Scientist: The target is the Chb operon repressor from Enterobacterales.

Target sequence: MTLSAKSQEYLTRATQRYYGKTPMQIINEIRINFAKKQLEMTNYSVTDIAFEAGYSSPSLFIKTFKKLTSFTPKSYRKKLTEFNQ

Starting minibinder: MSDLSPEERRRRREFRREIRRGLREELEELRRRSPDDPEIQRLVREVERVVRDPDASDERLLTLFWGVIVLLEAIEAGDPSAEANRRYRRIVLR

Backbone model:
């Protein structure tokens, strides 16, 4: 087993033990919460927000955002606008 | 809310202690693998500074650990250190 694989196993055991989640689940939650704030507070594009949140591609960001929030980033922003009107 | 139970506060302290221990071991290995690479040695110093910071959050420590794992993976694959450093930076910077 490579050192990187052993390190990932160590981190995964720690996050599972203390948070009941994988490292990737926690990282995605952090990134998506950041993205929600950017969608609320700015007019930055979805693409720009994806990269600012640390995603390597907008498509991965959009899929993850929808999985965690039940909305695409675009529809999330639209819902906020309609609610505030 | 900000009101964690004493048990939950203890569990979070234990988590951070465990992550810091693991990070220190990863940094030692990174030094051993790239002793003459100034980019890697600079990165090791940056991560050490955060590990020593008593105010570092669970979030920051976890993100750094993941970044170091990605860096090690790139080194094991034989990728150039500049590319490995870029992958790390994407994970740990916003």
């Amino acid at each position: 087993m490579t050192l990187s694989a052993k390190s990932q196993e160590y981190l995964t055991r720690a996050t599972q033990r203390y948070y009941g989640k994988t490292p990737m689940q926690i990282i995605n939650e952090i990134r998506i919460n950041f993205a929600k704030k950017q969608l609320e507070m700015t007019n930055y594009s979805v693409t720009d927000i994806a990269f600012e949140a640390g995603y390597s591609s907008p498509s991965l960001f959009i899929k993850t955002f929808k999985k965690l929030t039940s909305f695409t980033p675009k529809s999330y922003r639209k819902k906020l606008t309609e609610f505030n009107q | 809310m900000s009101d964690l139970s004493p048990e939950e506060r203890r569990r979070r302290r234990e988590f951070r202690r465990e992550i810091r221990r693991g990070l220190r071991e990863e940094l030692e290995e990174l030094r051993r693998r790239s002793p003459d690479d100034p980019e890697i040695q600079r990165l090791v110093r940056e991560v050490e500074r955060v590990v020593r910071d008593p105010d570092a959050s669970d979030e920051r420590l976890l993100t750094l650990f993941w970044g170091v794992i990605v860096l090690l993976e790139a080194i094991e694959a034989g990728d150039p250190s500049a590319e490995a450093n870029r992958r790390y930076r994407r994970i740990v910077l916003r």

All structures and effects on binding discussed here are computed by a model rather than measured.

What happens with the first mutant, E26Q?

Colleague: Binder Glu26, in helix 1, hydrogen-bonds to target Ser7. With glutamine there, predicted affinity is essentially unchanged. The amide makes the same bond, which suggests that a negative charge is unnecessary. The starting sequence remains the best design so far.

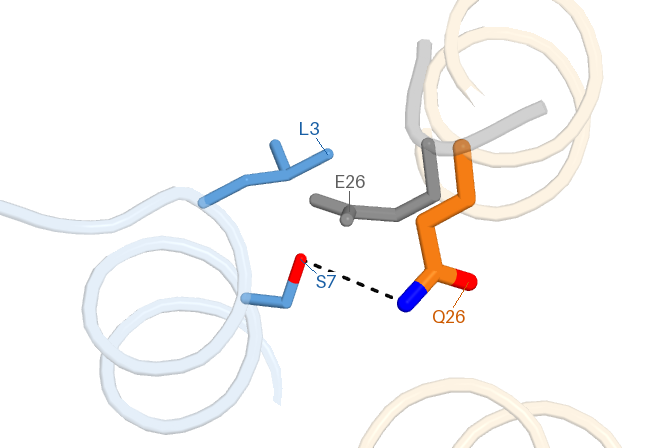
E26Q beside target Leu3 and Ser7, with the old side chain in gray, the new one in orange and target residues in blue. The close-ups each come from a single predicted structure, whose polar contacts are dashed; the text counts only contacts that most of the models share.

Scientist: What about G22Y+R94D?

Colleague: Binder Gly22, in helix 1, grazes target Tyr10, while the terminal Arg94 brushes target Ile30, Glu52 and Ala53. Computed binding goes down sharply, and no reliable complex emerges. Tyrosine may crowd the space beside Gly22, or aspartate may repel target Glu52, but the two effects cannot be separated.

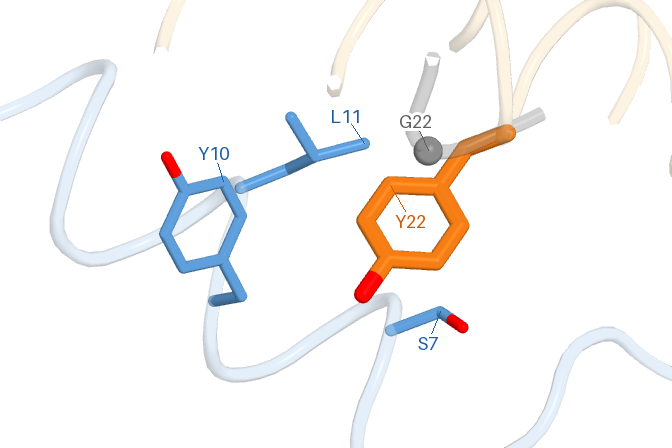
G22Y with target Ser7, Tyr10 and Leu11.

Scientist: How does L62F+W66F+I69V fare in helix 3?

Colleague: Binder Leu62 rests against target Leu11, Ile26 and Ile27; Trp66 against target Gln8, Pro23, Met24 and Ile27; and Ile69 against target Ser7, Gln8 and Leu11. The mutant is predicted to diminish binding greatly, and its placement is uncertain. All three side chains remain hydrophobic, so this patch probably demands particular shapes too.

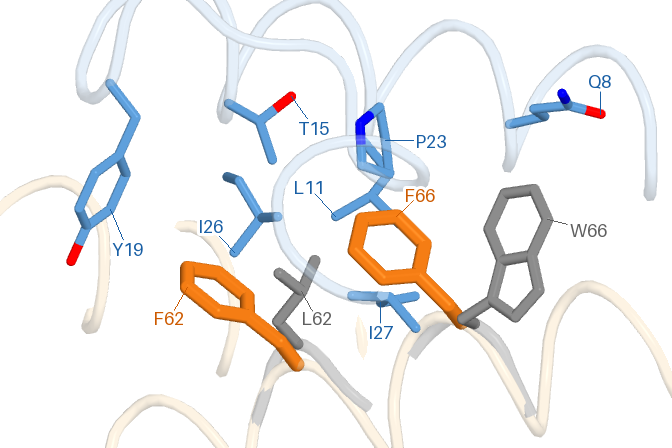
W66F and L62F overlaid on the earlier design's pose, near target Leu11, Pro23, Ile26 and Ile27.

Scientist: And L62V alone?

Colleague: This shortens the binder leucine that meets target Leu11, Ile26 and Ile27. Predicted affinity increases. Valine keeps target Ile26 and trades the other two for Thr15 and Pro23, so a compact, branched side chain may settle more comfortably between the target's helices. This becomes the best design so far.

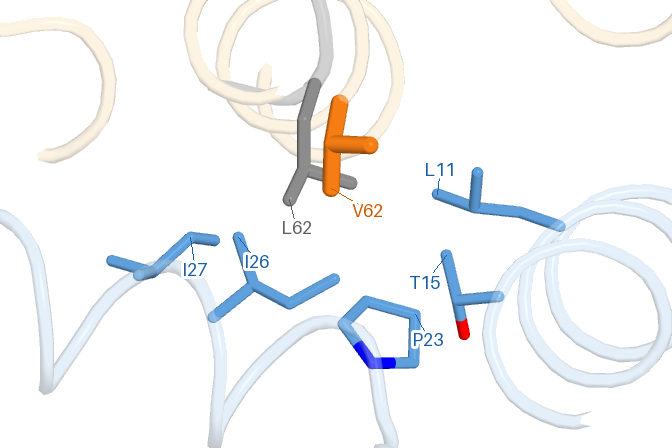
L62V among target Leu11, Thr15, Pro23, Ile26 and Ile27.

Scientist: What does adding E26D+D58P do?

Colleague: Binder Glu26 touches and hydrogen-bonds to target Ser7, and Asp58, early in helix 3, does the same with target Tyr19. Computed binding goes up, and both substitutions are carried forward. Asp26 retains its bond, while Pro58 only skims that tyrosine. Elsewhere, binder Arg94 gains a salt bridge to target Glu52, and binder Phe65 and Glu76 reach target Ser7 and Thr2, respectively. Proline often suits the start of a helix, though either substitution could be responsible.

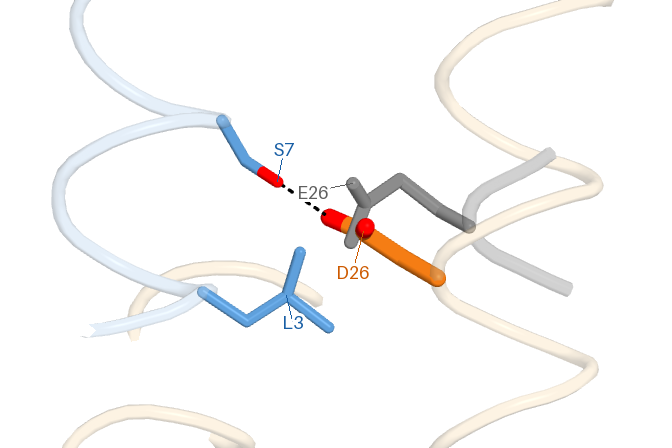
E26D beside target Leu3 and Ser7.

Scientist: What comes of R60Q?

Colleague: Binder Arg60, in helix 3, has no lasting contact with the target. Predicted affinity holds about level. Glutamine makes no lasting contact either, as expected for a position outside the interface, and although binder Leu93 now meets target Ala53, the substitution is not kept.

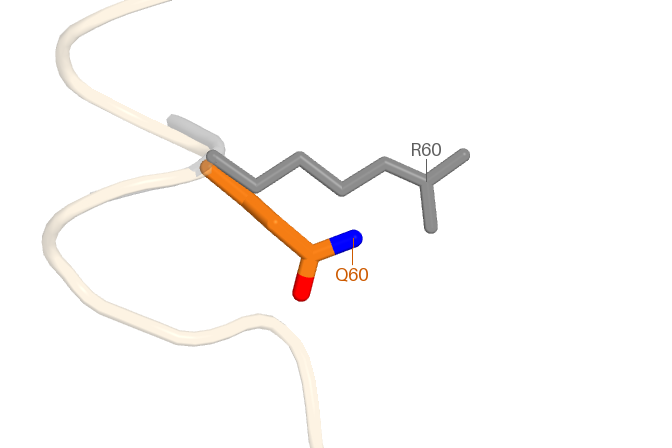
R60Q, with no target residue close enough to be drawn.

Scientist: How about D26E+V62L+T63V?

Colleague: Binder Asp26 bonds to target Ser7, Val62 nestles against target Leu11, Thr15, Pro23 and Ile26, and Thr63 lightly meets target Ile27 and Ile30. Predicted affinity decreases. Positions 26 and 63 keep their contacts, but Leu62 exchanges target Leu11 and Pro23 for Tyr19 and Ile27, and binder Arg94 loses its salt bridge. Undoing L62V plausibly accounts for part of the decline.

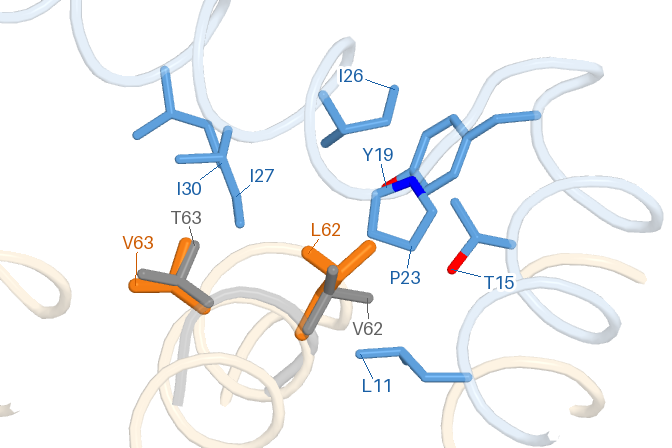
V62L and T63V near target Leu11, Tyr19, Pro23, Ile26, Ile27 and Ile30.

Scientist: What is the result for E29Y+E59F+V62I?

Colleague: Binder Glu29, in helix 1, touches target Leu3. Glu59, in helix 3, hydrogen-bonds to target Tyr19 and lies against it and Ile30, while Val62 occupies the patch just described. Together the substitutions are predicted to diminish binding. Tyr29 still meets target Leu3, but Phe59 contacts target Ile26 and Ile30 without the hydrogen bond, and Ile62 retains only target Pro23 and Ile26. The lost bond and the extra bulk at 62 are both possible causes.

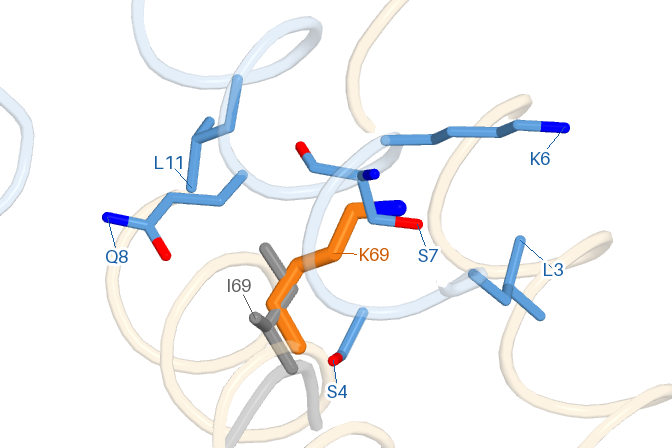
I69K overlaid on the earlier design's pose, near target Ser4, Ser7, Gln8 and Leu11.

Scientist: Before going on, R21A+I69K comes just ahead of that mutant and starts from the same design. How does it fare?

Colleague: Binder Arg21, in helix 1, only brushes target Tyr10, whereas Ile69 sits against target Ser4, Ser7, Gln8 and Leu11. Computed binding goes down steeply, leaving no dependable structure to inspect. Burying a lysine's charge in that close-fitting site seems the likelier cause, though it is not isolated. Neither mutant is kept.

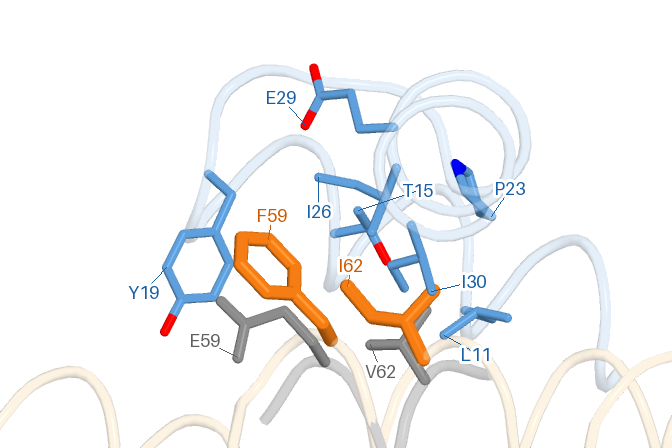
V62I and E59F near target Tyr19, Pro23, Ile26 and Ile30.

Scientist: What happens with E18G+W66Y+L93R?

Colleague: Binder Glu18, in helix 1, contacts target Tyr10 and Ala14 and forms a salt bridge with Arg17. Binder Trp66 covers target Gln8, Leu11, Pro23, Met24 and Ile27, while binder Leu93, in helix 4, has no steady partner. The combination is predicted to boost binding and becomes the best design so far.

Gly18 hardly reaches target Tyr10, Tyr66 keeps all of tryptophan's partners except Gln8, and Arg93 lies against target Glu52. Binder Glu25 and Asp26 also gain target Leu3, and binder Thr63 settles onto target Ile27. A smaller ring may seat the helix better, and arginine may complement the nearby acid, but no single substitution can take the credit.

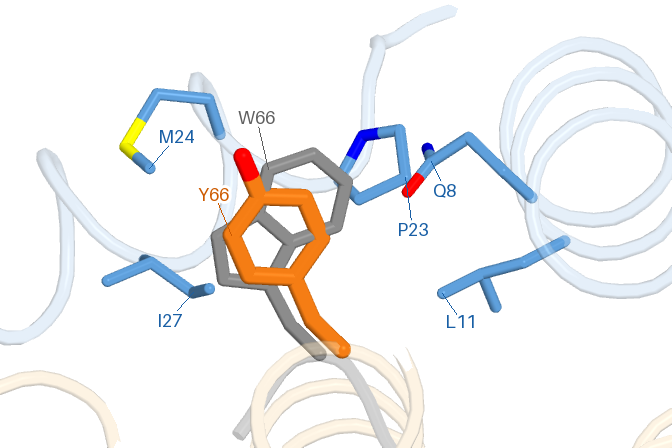
W66Y among target Gln8, Leu11, Pro23, Met24 and Ile27.

Scientist: And E73H?

Colleague: Binder Glu73, in helix 3, is just within reach of target Ser4. Computed binding stays about the same. Histidine is equally peripheral, which probably explains the tolerance, and Glu73 is retained.

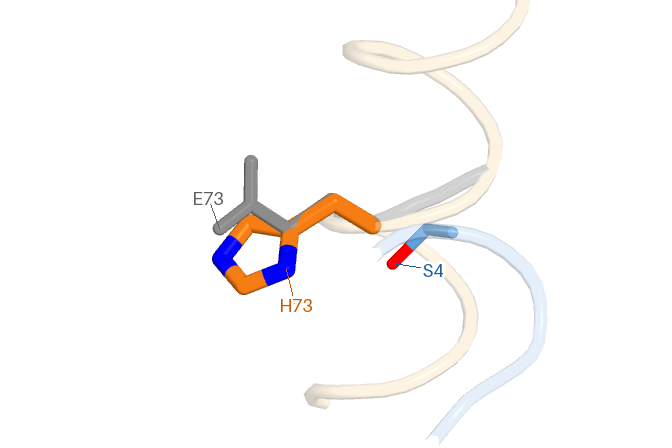
E73H beside target Ser4.

Scientist: What does R93P do?

Colleague: It replaces the binder arginine lying against target Glu52. Predicted affinity decreases. Proline merely grazes target Gly54, and its neighbours suffer too: binder Arg90 loses target Gly54 and Ser56, and binder Arg94 loses target Phe34. Proline cannot donate a backbone hydrogen bond, so this late in helix 4 it may distort the binder's whole tail.

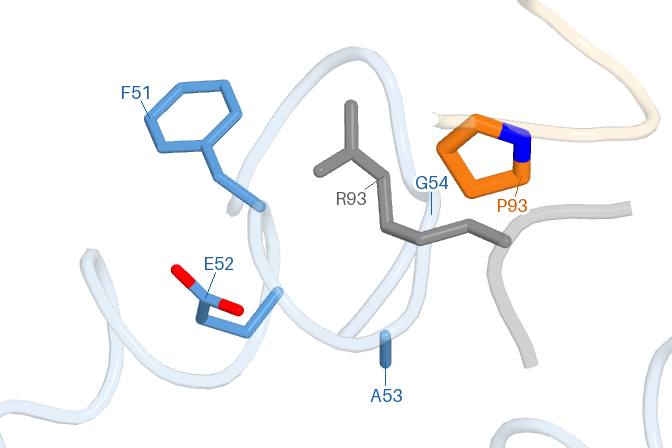
R93P near target Phe51, Glu52, Ala53 and Gly54.

Scientist: How does T63I turn out?

Colleague: Binder Thr63, in helix 3, rests on target Ile27. With isoleucine, computed binding goes down. That contact persists, and binder Ile91 even gains a backbone hydrogen bond with target Arg31, so the contacts do not explain the result.

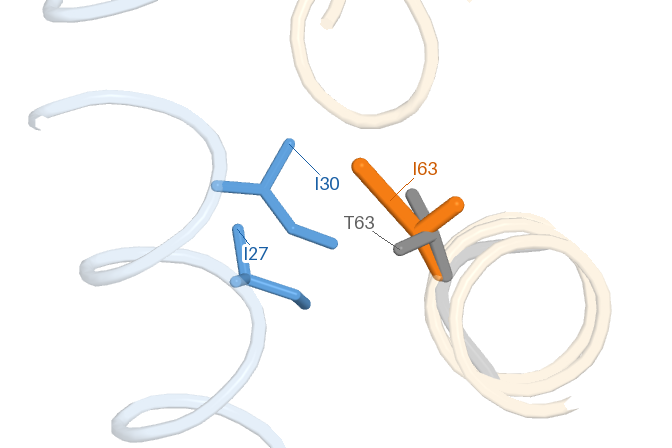
T63I beside target Ile27 and Ile30.

Scientist: What about I19L+Y66D?

Colleague: Binder Ile19, in helix 1, skims target Tyr10, Leu11 and Ala14, while Tyr66 spans target Leu11, Pro23, Met24 and Ile27. A large decrease in predicted affinity follows. Leu19 remains marginal, Asp66 holds on to target Ile27 alone, and binder Glu25 and Asp26 lose target Leu3. The likeliest cause is putting a short, charged side chain where a ring covers hydrophobic surface, although I19L may contribute.

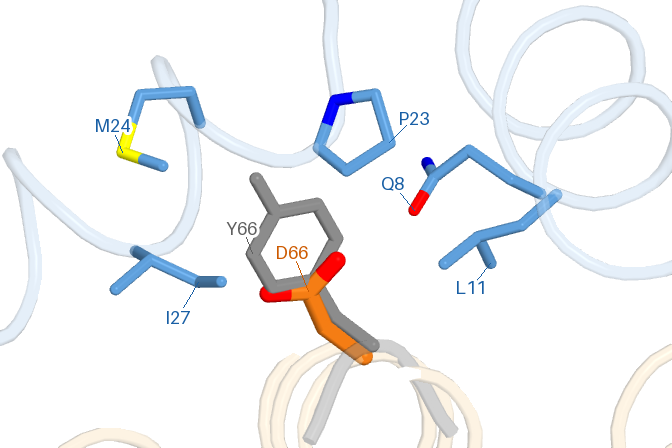
Y66D among target Gln8, Leu11, Pro23, Met24 and Ile27.

Scientist: What is the effect of R90Y?

Colleague: Binder Arg90, in helix 4, makes a backbone hydrogen bond with target Arg31 and lies along the target loop at Gly54 and Ser56. The substitution is predicted to diminish binding. Tyrosine makes only glancing contact with those residues and target Tyr55, and the bond is gone. A rigid ring may follow this loop less well than arginine's flexible chain.

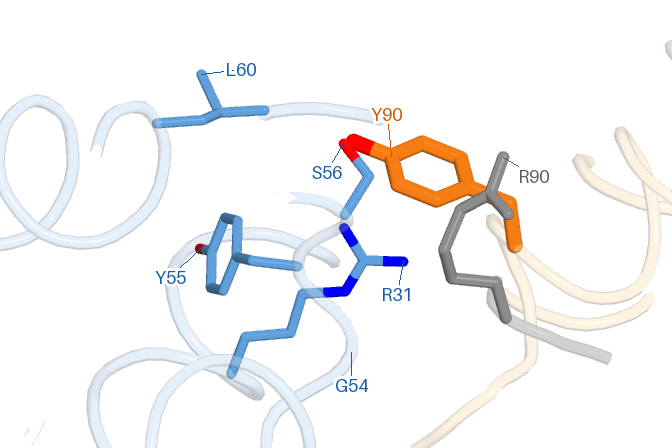
R90Y near target Arg31, Gly54, Tyr55 and Ser56.

Scientist: And F15M+P58D?

Colleague: Binder Phe15, in helix 1, fits against target Ala14, Thr15, Tyr18 and Tyr19, and Pro58 brushes the last of these. Computed binding goes down. Methionine keeps only the tyrosines. Asp58 regains its hydrogen bond to target Tyr19, but binder Glu59 loses its own. The phenyl ring probably fills this site better, though removing the proline could also matter.

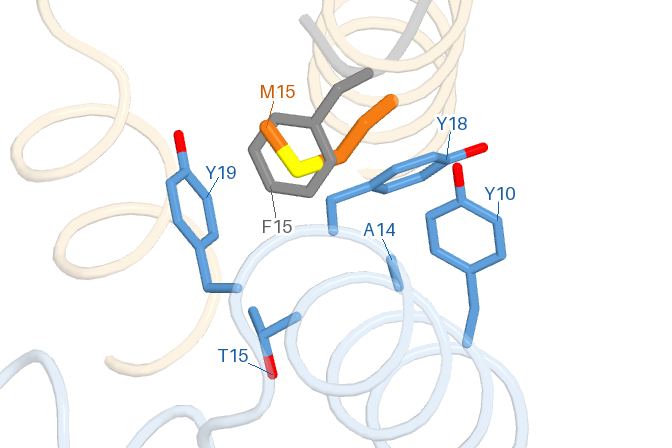
F15M among target Ala14, Thr15, Tyr18 and Tyr19.

Scientist: How does R12V+I69N+E76I fare?

Colleague: Binder Arg12, in helix 1, leans on target Tyr18, and Ile69 meets target Ser4, Ser7, Gln8 and Leu11. Binder Glu76, in helix 3, hydrogen-bonds to target Thr2 and Ser4 and to the backbone of Leu3 and Ser4. Predicted affinity decreases dramatically, with no trustworthy placement of the binder. Asparagine is a polar replacement at a packing site, and isoleucine cannot make glutamate's hydrogen bonds. Either could be costly, as could shortening Arg12.

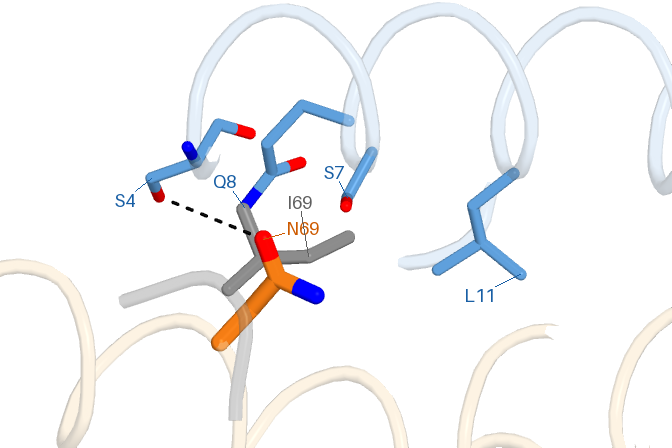
I69N near target Ser4, Ser7, Gln8 and Leu11.

Scientist: What happens with E25K?

Colleague: Binder Glu25, in helix 1, lies against target Leu3. Reversing its charge leaves computed binding roughly where it is. Lysine makes the same contact, suggesting that the leucine needs only the carbon stretch both side chains share. Glu25 stays.

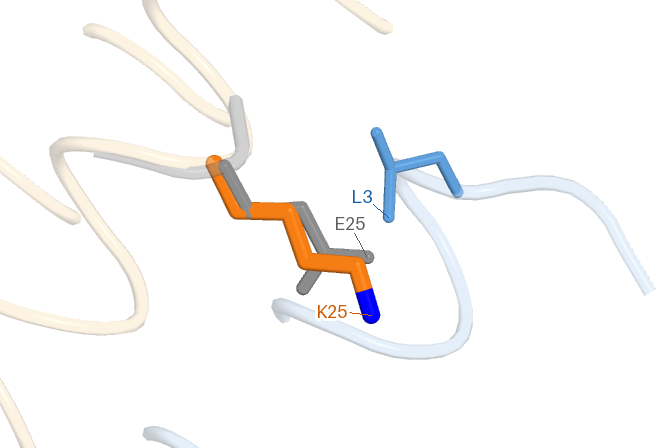
E25K beside target Leu3.

Scientist: And D26T?

Colleague: Binder Asp26 touches target Leu3 and hydrogen-bonds to Ser7. There is no appreciable change in predicted affinity, so the substitution is not adopted. Threonine loses the leucine contact, and binder Glu76 loses some of its hold on target Leu3 and Ser4. The new hydroxyl still bonds to target Ser7, which may be all this position needs.

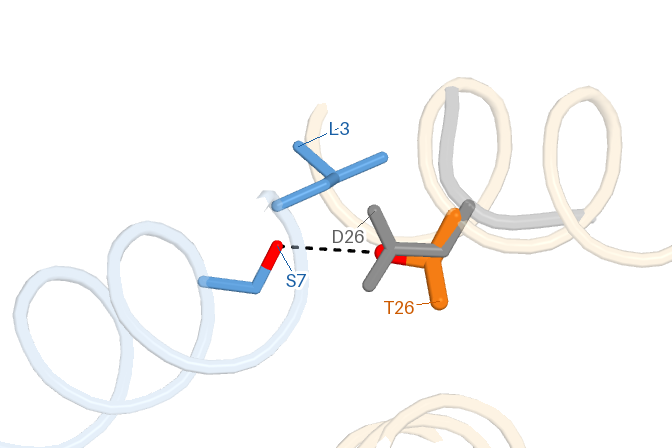
D26T beside target Leu3 and Ser7.

Scientist: Which design is best overall?

Colleague: The one carrying E18G+E26D+D58P+L62V+W66Y+L93R. Its predicted affinity is far above that of the starting design, and its interface is modelled with confidence.

Final sequence: MSDLSPEERRRRREFRRGIRRGLREDLEELRRRSPDDPEIQRLVREVERVVRDPDASPERLVTLFYGVIVLLEAIEAGDPSAEANRRYRRIVRR

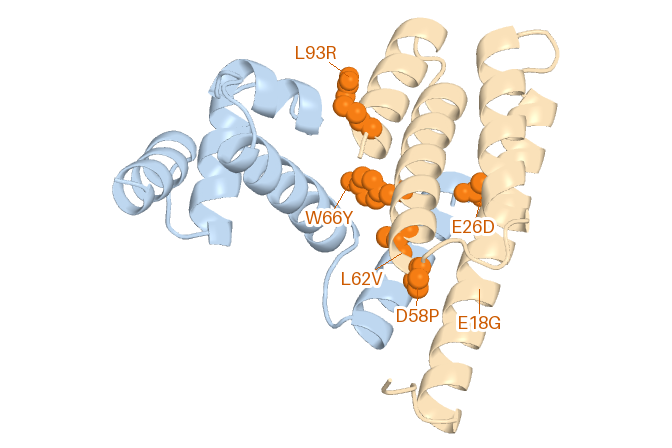
The whole final complex, with the target in pale blue, the binder in pale orange and side chains that differ from the start as orange spheres.

Scientist: So what does this target want from a binder?

Colleague: The predictions favor a closely fitted hydrophobic face on binder helix 3, set against target Leu11, Pro23, Met24, Ile26 and Ile27. That means a compact valine at 62, aromatic rings at 65 and 66, and isoleucine at 69, with threonine preferred to isoleucine at 63. Single substitutions support the choices at 62 and 63, while the others rest on contacts or combined mutants.

Around that core, they favor binder Phe15 against target Tyr18 and Tyr19, and hydrogen bonds from binder Glu59 to target Tyr19 and from binder Glu76 to the start of the target's first helix. Binder position 26 accepts several polar side chains that bond to target Ser7. At the binder's tail, arginines at 90, 93 and 94 suit the target stretch from Glu52 to Ser56.

Binder positions 25, 60 and 73 tolerate the substitutions tried. The predictions argue against proline at 93 and tyrosine at 90 and, with less certainty about the individual cause, against charged or small polar residues at 66 and 69.